# Side-chain swaps in an antibody Fv against catechol 2,3-dioxygenase

The target is catechol 2,3-dioxygenase from Streptosporangiaceae, possibly a single domain of it: MQAFLLLCDSAQPDLATGKIHMLGAGWSVTGPAVPPMTIAVFLRLSWSEASSPHEFSLDLVDDDGKPVTALSQEGDRPIQFSGNIGLDNAAQAAADENLRKIGLQSSFTVNVPPPPLNPGCHYKWAFTVDGEELSSIPFSIRPLPED

The starting Fv, numbered sequentially along each chain: VH: QVQLQQSGAELVKPGASVKLSCKASGYKFLVFYMYWVKQRPGQGLEWIGEINPYDGKTNFNEKFKSKATLTVDKSSSTAYMQLSSLTSEDSAVYYCTRMYWVQYWGQGTLVTVSA VL: DIQMTQSPASLSVSVGETVTITCRASENINNNLAWYQQKQGKSPQLLVYAADNLMDGVPSRFSGSGSGTQYSLKINSLQSEDFGSYYCQHLSYRPYTFGGGTKLEIK

Predicted structure:
Amino acid sequence: MQAFLLLCDSAQPDLATGKIHMLGAGWSVTGPAVPPMTIAVFLRLSWSEASSPHEFSLDLVDDDGKPVTALSQEGDRPIQFSGNIGLDNAAQAAADENLRKIGLQSSFTVNVPPPPLNPGCHYKWAFTVDGEELSSIPFSIRPLPED
Amino acid sequence: QVQLQQSGAELVKPGASVKLSCKASGYKFLVFYMYWVKQRPGQGLEWIGEINPYDGKTNFNEKFKSKATLTVDKSSSTAYMQLSSLTSEDSAVYYCTRMYWVQYWGQGTLVTVSA
Amino acid sequence: DIQMTQSPASLSVSVGETVTITCRASENINNNLAWYQQKQGKSPQLLVYAADNLMDGVPSRFSGSGSGTQYSLKINSLQSEDFGSYYCQHLSYRPYTFGGGTKLEIK
């Protein structure tokens, strides 16, 4: 299974087509007031992978790979998103010969409200499937002008 | 302790403008967006819009785009909302909030529009 | 815009009962959902962030759950201080709309 991540200013799935519309994709620096962001995730699965259930986790981590627990009063709450990957039984039964040959190419978005990240620091989103990190995307927060 | 201290109640006439303030303390003002919320008596909550305190850029619920103007004063760590062309529909409590993972709300400012 | 459909609009219950309040989003909000309690004459107070994370100081009888488009706030064994209004809000993308609210009253 392969994954590729992009940071976007915004992104929305088109429910009619299953495609993703992205605005401001491919940035790596933001802040110091952190805007909302969208992580676009692009997956390539073989047929055998697509027909089995999988769980993903998308975790915000610091330079040391430690979870960002983000909020000063709460300290202990990791910023994390999770979900499921794979075809349900109906989609498996409806799969055509091309899907069985080339596998599944799938995409989804995770919209993130602005986390309170520290100016001048570096972070990444780590994408994990079934406990194994497949991809990550780093980014930086601009320092405050008076620091 | 994060605190958002809002200005006092306003009694105003239709067609006038009012400027509400929200003074922030206990956190880095420039690092968090400030949001504004409207609540008419006995009714639910409406998101008005937001301001980036670093560059002053704003985003609004389309319903409020011509009604509200958001500004900040970085030196006093204070956010402002001006409401223009007041009508009875603008009579409400208005809240400022730092909305994200740990959210803090101001105490609210009552605006009463009365002939 | 994302529409938030909250139900029920009102609920009359007794102390000690268990209630569930639901919120349905018109599209996937990736657990970017907050629950608020508002007592009469007070500002809203955050109970739950990111769908299922309980704020410090909120009693453990409160719990949030859900994913995708369907979310719930559960209150086990209601206490007298739990009566008031409850709101959900999505924080996925602008505008950050609220559910219509649930008024929880003593029966």

All structures and binding outcomes here are computed predictions, untested by experiment.

## CDR-H1, CDR-H2 and their light-chain companions

Does the VH L30F/V102I plus VL L54V/Y93R variant gain or lose predicted affinity? VH L30 packs on target L144 and VH V102 on target L71, while VL L54 hydrogen-bonds through its backbone to target R77 and VL Y93 grazes target Q12 and N111.

It is predicted to lose a great deal. Both new VH side chains keep their partners, VL V54 shifts to target Q73, and VL R93 grazes only Q12. These modest changes single out no culprit.

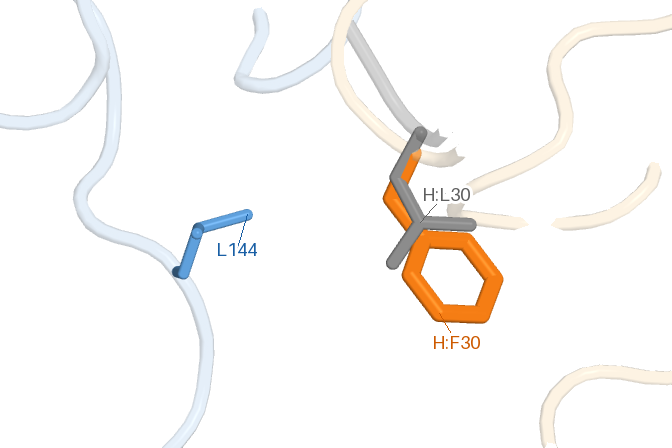
VH L30F beside target L144, with the old side chain gray, the new one orange and the target blue. In every panel, a dashed line is a polar contact in that particular model; the text counts only contacts that most of the models share.

Would VH Y33F with VL S92A be predicted to bind less well than the starting design? The CDR-H1 tyrosine lies on the target's A33, V34 and P35 loop, and the CDR-L3 serine hydrogen-bonds to target N111.

No, it is predicted to bind about as well, and is not kept. Phenylalanine covers the same nonpolar loop, so the hydroxyl seems dispensable. The serine's bond disappears, perhaps offset by VL N53 meeting target R77.

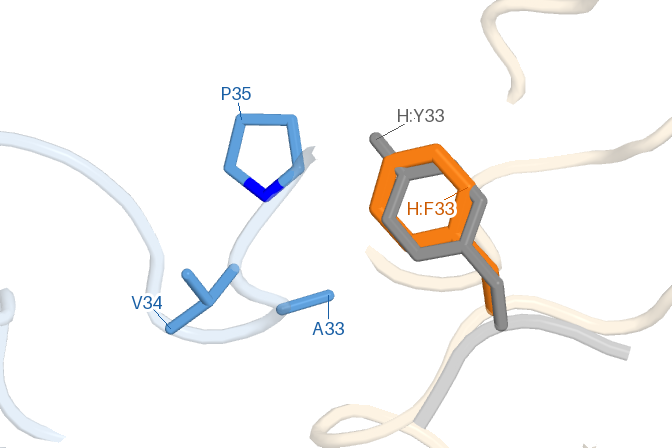
VH Y33F against target A33, V34 and P35.

What happens to modelled binding if we introduce VH Y54T and VL Y93S? The first tyrosine, in CDR-H2, rests on target P32 and P145; the second only brushes Q12 and N111.

Predicted binding falls sharply, and the complex can no longer be modelled reliably. Aromatic rings stack well on prolines, so losing that packing may matter, but two tyrosines have gone at once.

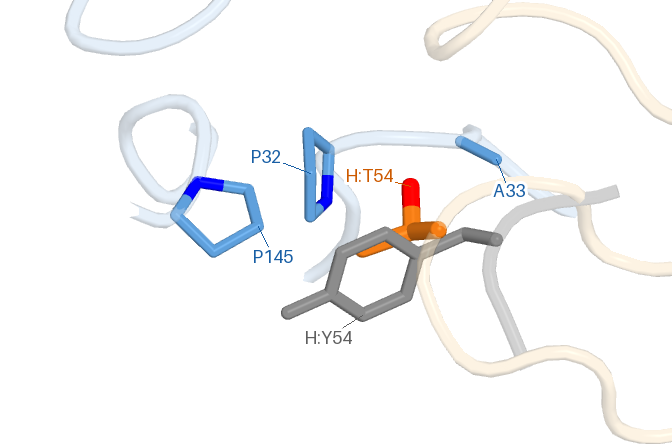
VH Y54T near target P32, A33 and P145.

Is there any benefit from VH Y54K alone, which replaces the ring on those two prolines?

None: it is a large predicted liability, again with no dependable binding position. A flexible, charged side chain probably suits this proline surface poorly.

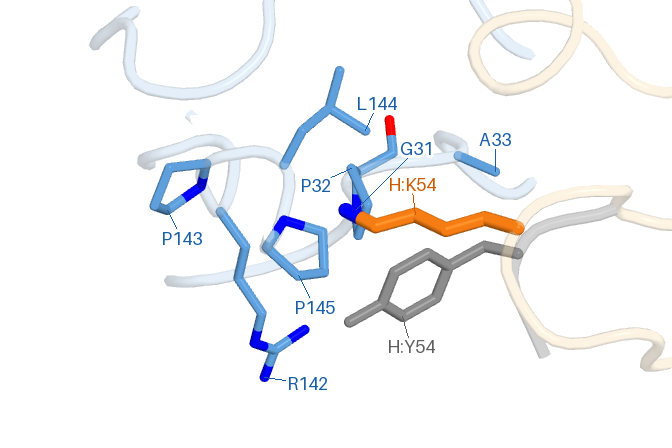
VH Y54K, laid onto the earlier design's pose, near target P32, R142 and P145.

Is VH V31A/Y33L still expected to hold the target as well? In CDR-H1, the valine packs on target P119 and the tyrosine on A33 through P35.

Yes, and better in the prediction, so it becomes the best design so far. Both smaller side chains touch only lightly, but VH L30 gains a backbone-to-backbone hydrogen bond with target A33 and moves from L144 to P145, while VH K28 takes over L144. Less bulk may let the loop settle closer, though the credit belongs to the pair.

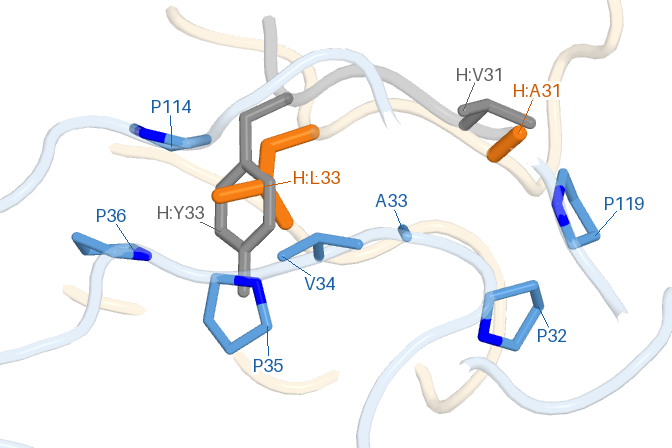
VH Y33L and V31A, with target residues including A33, V34, P35 and P119.

## CDR-H3 and the loops beside it

Does VH Y100P gain or lose computed affinity? This CDR-H3 tyrosine currently packs on target P114.

It gains predicted affinity and is carried forward. Proline only skims target A70, P114 and P116; VH W101 loses its packing on A70, and VL Y49 its bonds to the A70 and L71 backbone. The contacts do not explain the gain, though proline may stiffen the loop in a useful shape.

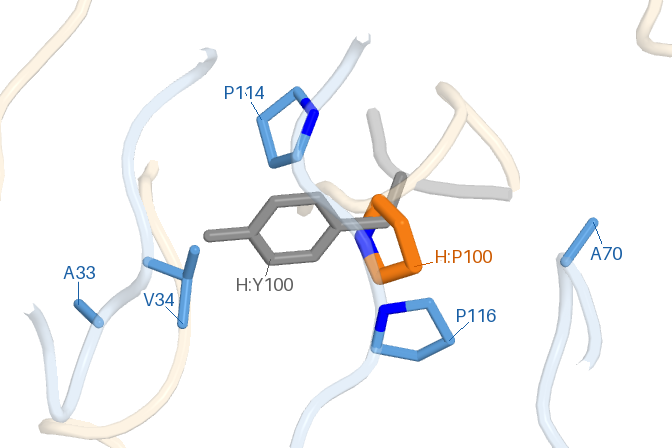
VH Y100P near target A70, P114 and P116.

Would VH L33F be expected to bind less well than the best design so far? The leucine lightly touches target A33 through P36, and P114.

Yes, less well by prediction. The ring packs more fully on A33 through P35, but VH L30 and VH N52 both lose their hydrogen bonds to the A33 backbone. Extra bulk seems to buy packing at the expense of those bonds.

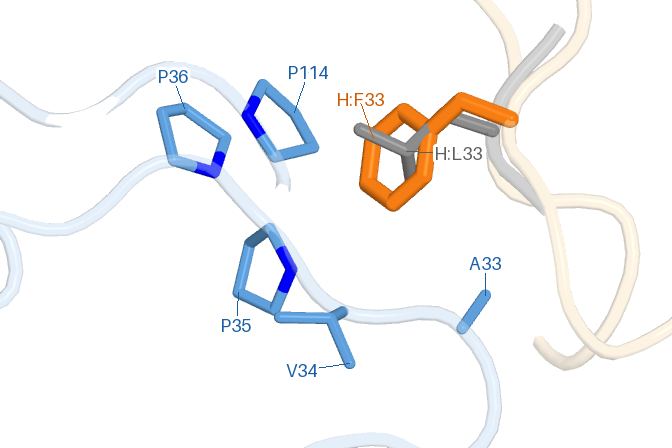
VH L33F against target A33, V34 and P35.

Suppose we introduce VH Q103E and VL R94Y: what happens? The CDR-H3 glutamine grazes target L71, and the CDR-L3 arginine packs on target P36.

Modelled binding decreases. The tyrosine keeps P36 and VL Y93 gains packing on Q12, but the glutamate finds no lasting partner and VH W101 leaves target P113. A negative charge near leucine is one plausible cost.

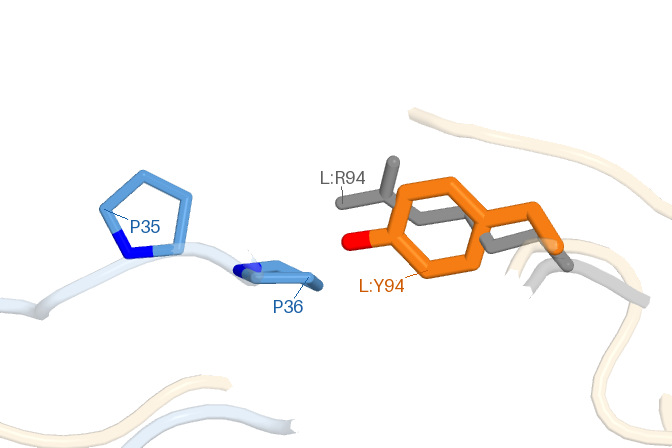
VL R94Y beside target P35 and P36.

Is there any benefit from pairing VH Q103E with VL M55K? The glutamine brushes target L71, and the CDR-L2 methionine packs on it.

None; the pair is a predicted liability. Neither charged replacement stays in contact, as we might expect beside a hydrophobic leucine. Both variants carrying Q103E fare worse, although neither isolates it.

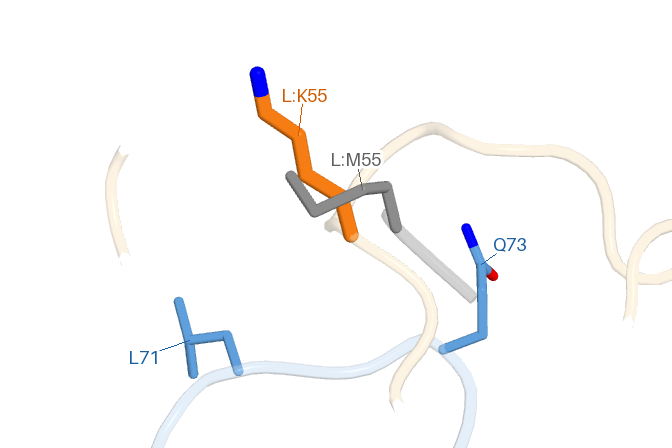
VL M55K near target L71 and Q73.

## The light-chain face and the CDR-H1 edge

Is VH Q103T with VL Y49Q/N53D/S92Y expected to hold on as well? VH Q103 grazes target L71, framework residue VL Y49 packs on A70 and L71, VL N53 lies against R77, and VL S92 bonds to N111.

No, it is predicted to hold far less well. VL D53 forms a salt bridge with R77, VL Q49 bonds to the L71 backbone, and VL Y92 packs on N111 and bonds to it through its backbone. Yet the packing at VL 49 goes, VH T103 has no steady contact, and VL N32 loses its bond to the N111 backbone. The new polar contacts apparently cannot cover those losses.

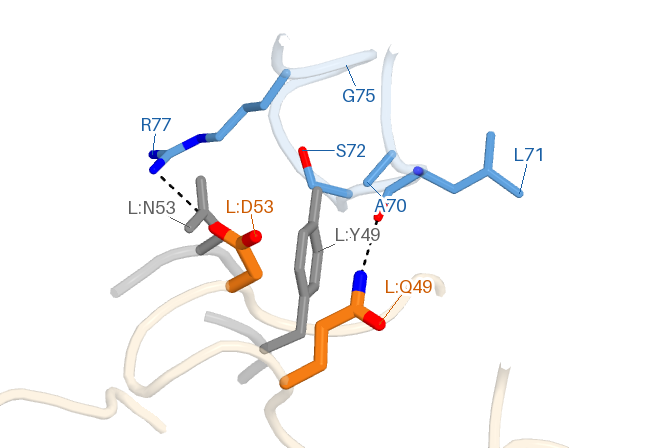
VL Y49Q and N53D with target A70, L71, S72 and R77.

Is modelled affinity gained or lost with VH L30I/P53N and VL N32F/Y93L? VH L30 bonds to target A33 and packs on P145, and VH P53 grazes A33. VL N32 bonds to the N111 backbone and packs on P113, while VL Y93 brushes Q12 and N111.

The prediction is a loss. VH I30 packs on target L144 and P145, VL F32 on F81, V112 and P113, and VL L93 on N111; VH N53 makes no lasting contact. Hydrogen bonds from VH 30, VL 32 and VL S92 vanish, and nonpolar contact seems a poor substitute.

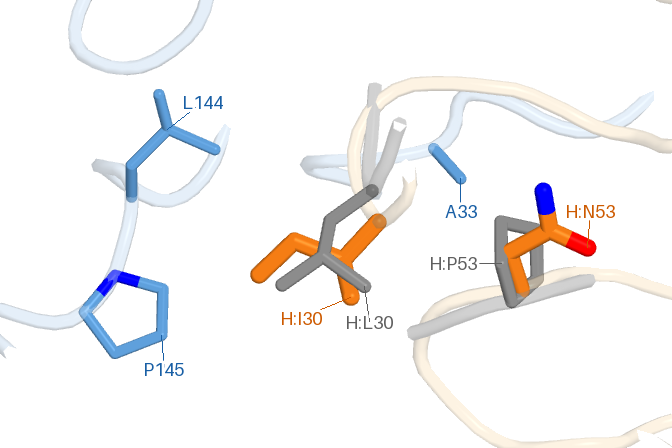
VH L30I and P53N near target A33, L144 and P145.

Would VH L33Q with VL N53G/S92V/R94G be predicted to bind less well? VH L33 skims the target's A33 loop and P114, VL N53 packs on R77, VL S92 bonds to N111, and VL R94 packs on P36.

Yes, predicted binding is far weaker. VH Q33 packs on P114 and VL V92 on N111, but the glycines give up their packing, and VL N32 loses its hold on both N111 and P113. Losing several light-chain supports together is the likely cause.

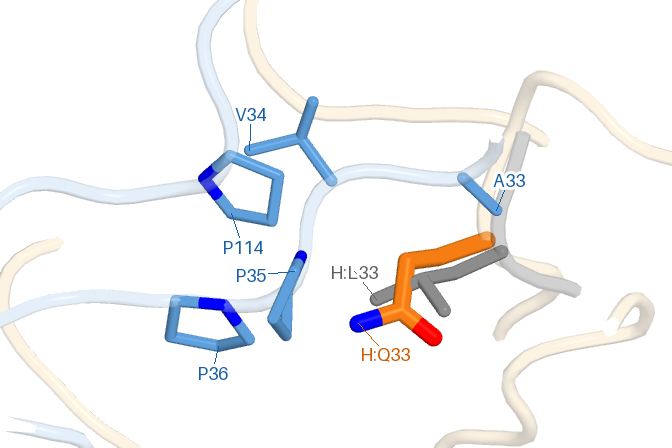
VH L33Q near target A33, P35 and P114.

What happens on introducing VH K28I/L30F? The lysine packs on target L144, while the leucine packs on P145 and makes the backbone bond to A33.

Computed binding decreases. Both replacements pack on L144, and the phenylalanine also on P145, but the A33 bond is gone. A different side chain may displace the backbone, as isoleucine at VH 30 also suggested.

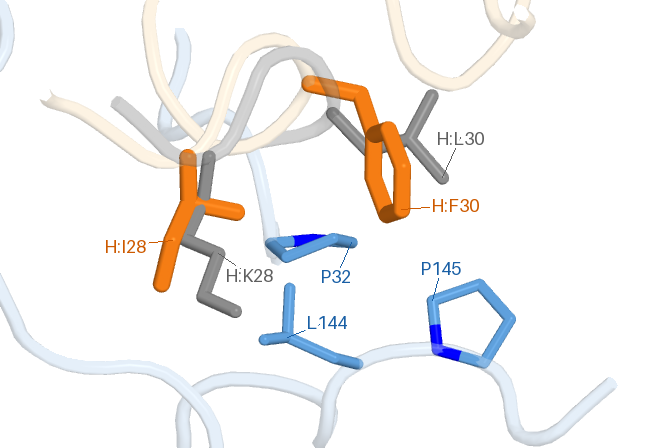
VH L30F and K28I with target P32, L144 and P145.

Does VH L33F with VL D52S bring any benefit? The leucine lightly touches the target's A33 loop, and the CDR-L2 aspartate forms a salt bridge with target R77.

Neither benefit nor harm is predicted, and the variant is not kept. The ring again costs both A33 bonds, and the salt bridge goes too. However, VL Y49 regains its bonds to the A70 and L71 backbone, and VL L54 bonds to that of Q73. Since L33F alone is worse, D52S appears to compensate, perhaps by letting the light chain resettle.

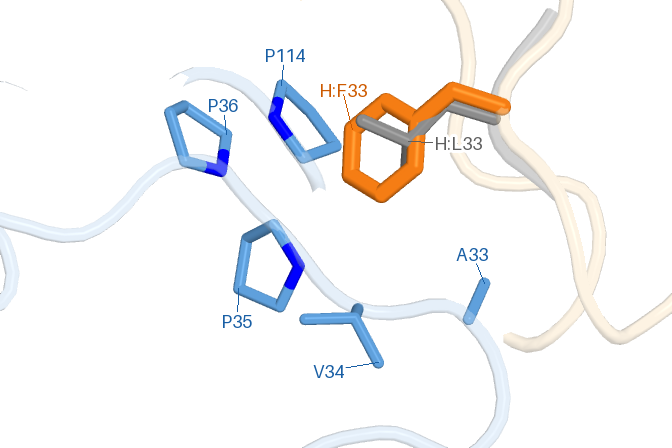
VH L33F against target A33, V34 and P35.

## CDR-L1, CDR-L3 and CDR-H2

Is VL N30Q/S92N/Y93R/R94Y still expected to hold the target as well? VL N30 grazes target F81 and T109, VL S92 bonds to N111, VL Y93 brushes Q12 and N111, and VL R94 packs on P36.

Yes, and it is predicted to hold better, making it the best design so far. The longer VL Q30 bonds to the backbone of T109 and N111 and packs on V110. VL N92 packs on N111 and bonds to it through backbone and side chain, while VL R93 and Y94 keep their predecessors' contacts. Amides both donate and accept hydrogen bonds, so they plausibly suit this strand, though no single swap is isolated.

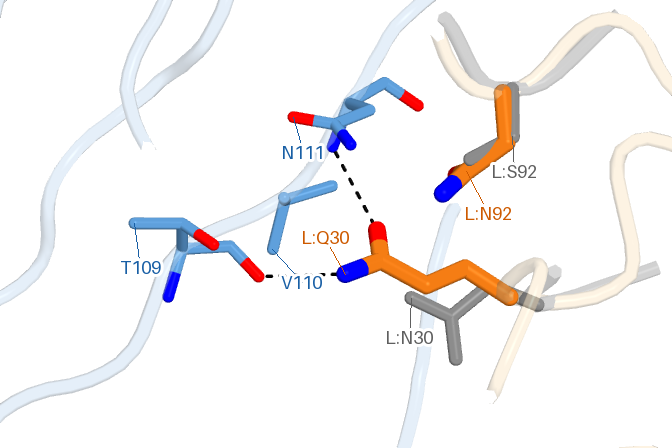
VL N30Q and S92N along target T109, V110 and N111.

Does VH Y54N with VL Y49F/D56G/R93Y gain or lose computed affinity? VH Y54 rests on target P32 and P145. VL Y49 packs on A70 and bonds to the A70 and L71 backbone, VL D56 packs on L71, and VL R93 grazes Q12 and N111.

Neither: predicted affinity is about unchanged, and the swaps are not kept. VH N54 retains P32 and VL F49 retains A70, while VL G56 and Y93 touch only lightly. The bonds from VL 49 go, as does that from VH N52 to A33, so the contacts do not explain the tolerance.

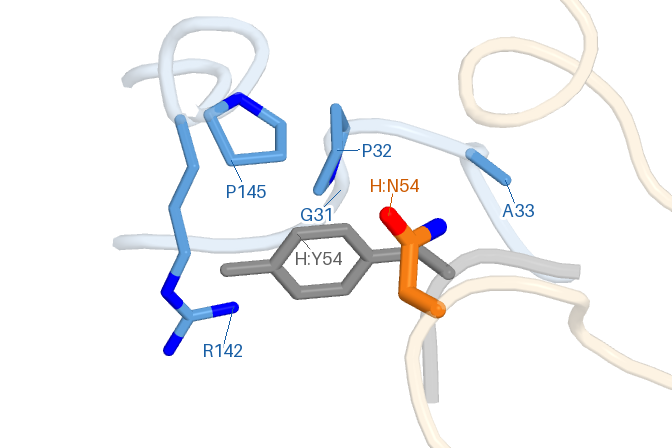
VH Y54N near target P32, A33 and P145.

Would VH Y54N alone, again replacing the ring on target P32 and P145, be expected to bind less well?

No, about as well by prediction, so tyrosine stays. Asparagine keeps P32 but not P145; VH N52 loses its A33 bond and VH L33 its packing on P114, while VL Y49 gains L71. A ring is evidently optional here. A small, flat amide may fit where lysine does not, or the improved interface may be more forgiving.

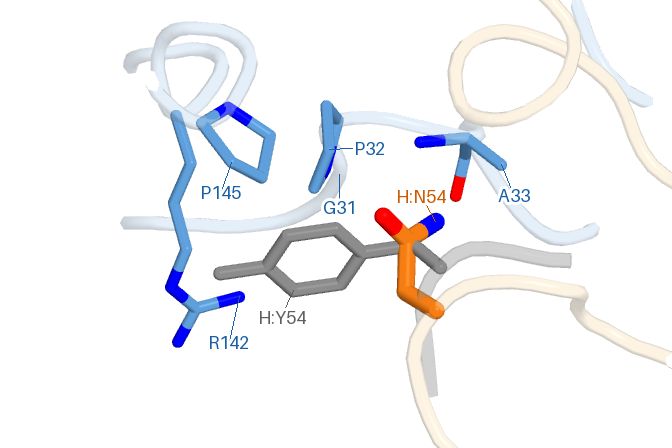
VH Y54N with target P32, R142 and P145.

## What this target wants

The best design overall carries VH V31A/Y33L/Y100P and VL N30Q/S92N/Y93R/R94Y, and is confidently modelled, with far better predicted binding than the start: VH: QVQLQQSGAELVKPGASVKLSCKASGYKFLAFLMYWVKQRPGQGLEWIGEINPYDGKTNFNEKFKSKATLTVDKSSSTAYMQLSSLTSEDSAVYYCTRMPWVQYWGQGTLVTVSA VL: DIQMTQSPASLSVSVGETVTITCRASENIQNNLAWYQQKQGKSPQLLVYAADNLMDGVPSRFSGSGSGTQYSLKINSLQSEDFGSYYCQHLNRYPYTFGGGTKLEIK

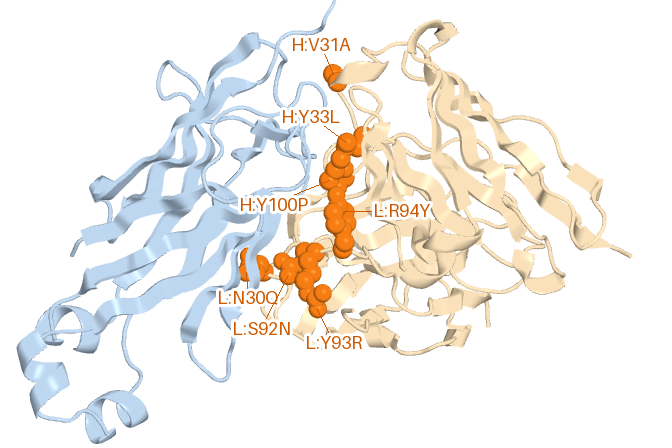
The final complex, target pale blue and binder pale orange, with side chains that differ from the start as orange spheres.

The predictions favor compact or ring-shaped side chains on the target's proline-rich loops. VH P100 and W101 cover P113 through P116, helped by VL L91; VL Y94 meets P36; and VH Y54, where asparagine also serves, meets P32. Alanine at VH 31 and leucine at VH 33 seem to leave room for VH L30 and N52 to bond to the A33 backbone.

Along target T109 through N111, they favor amides at VL 30, 32 and 92. Around target A70 through R77, they favor an aromatic residue at VL 49 and uncharged ones at VH 103 and VL 55, with no need for a salt bridge to R77.

They disfavor lysine at VH 54 and, unless compensated, phenylalanine at VH 33. Variants that replace VH L30, or trade away the bond from VL N32 to the target's backbone, consistently fare worse, even when they add packing.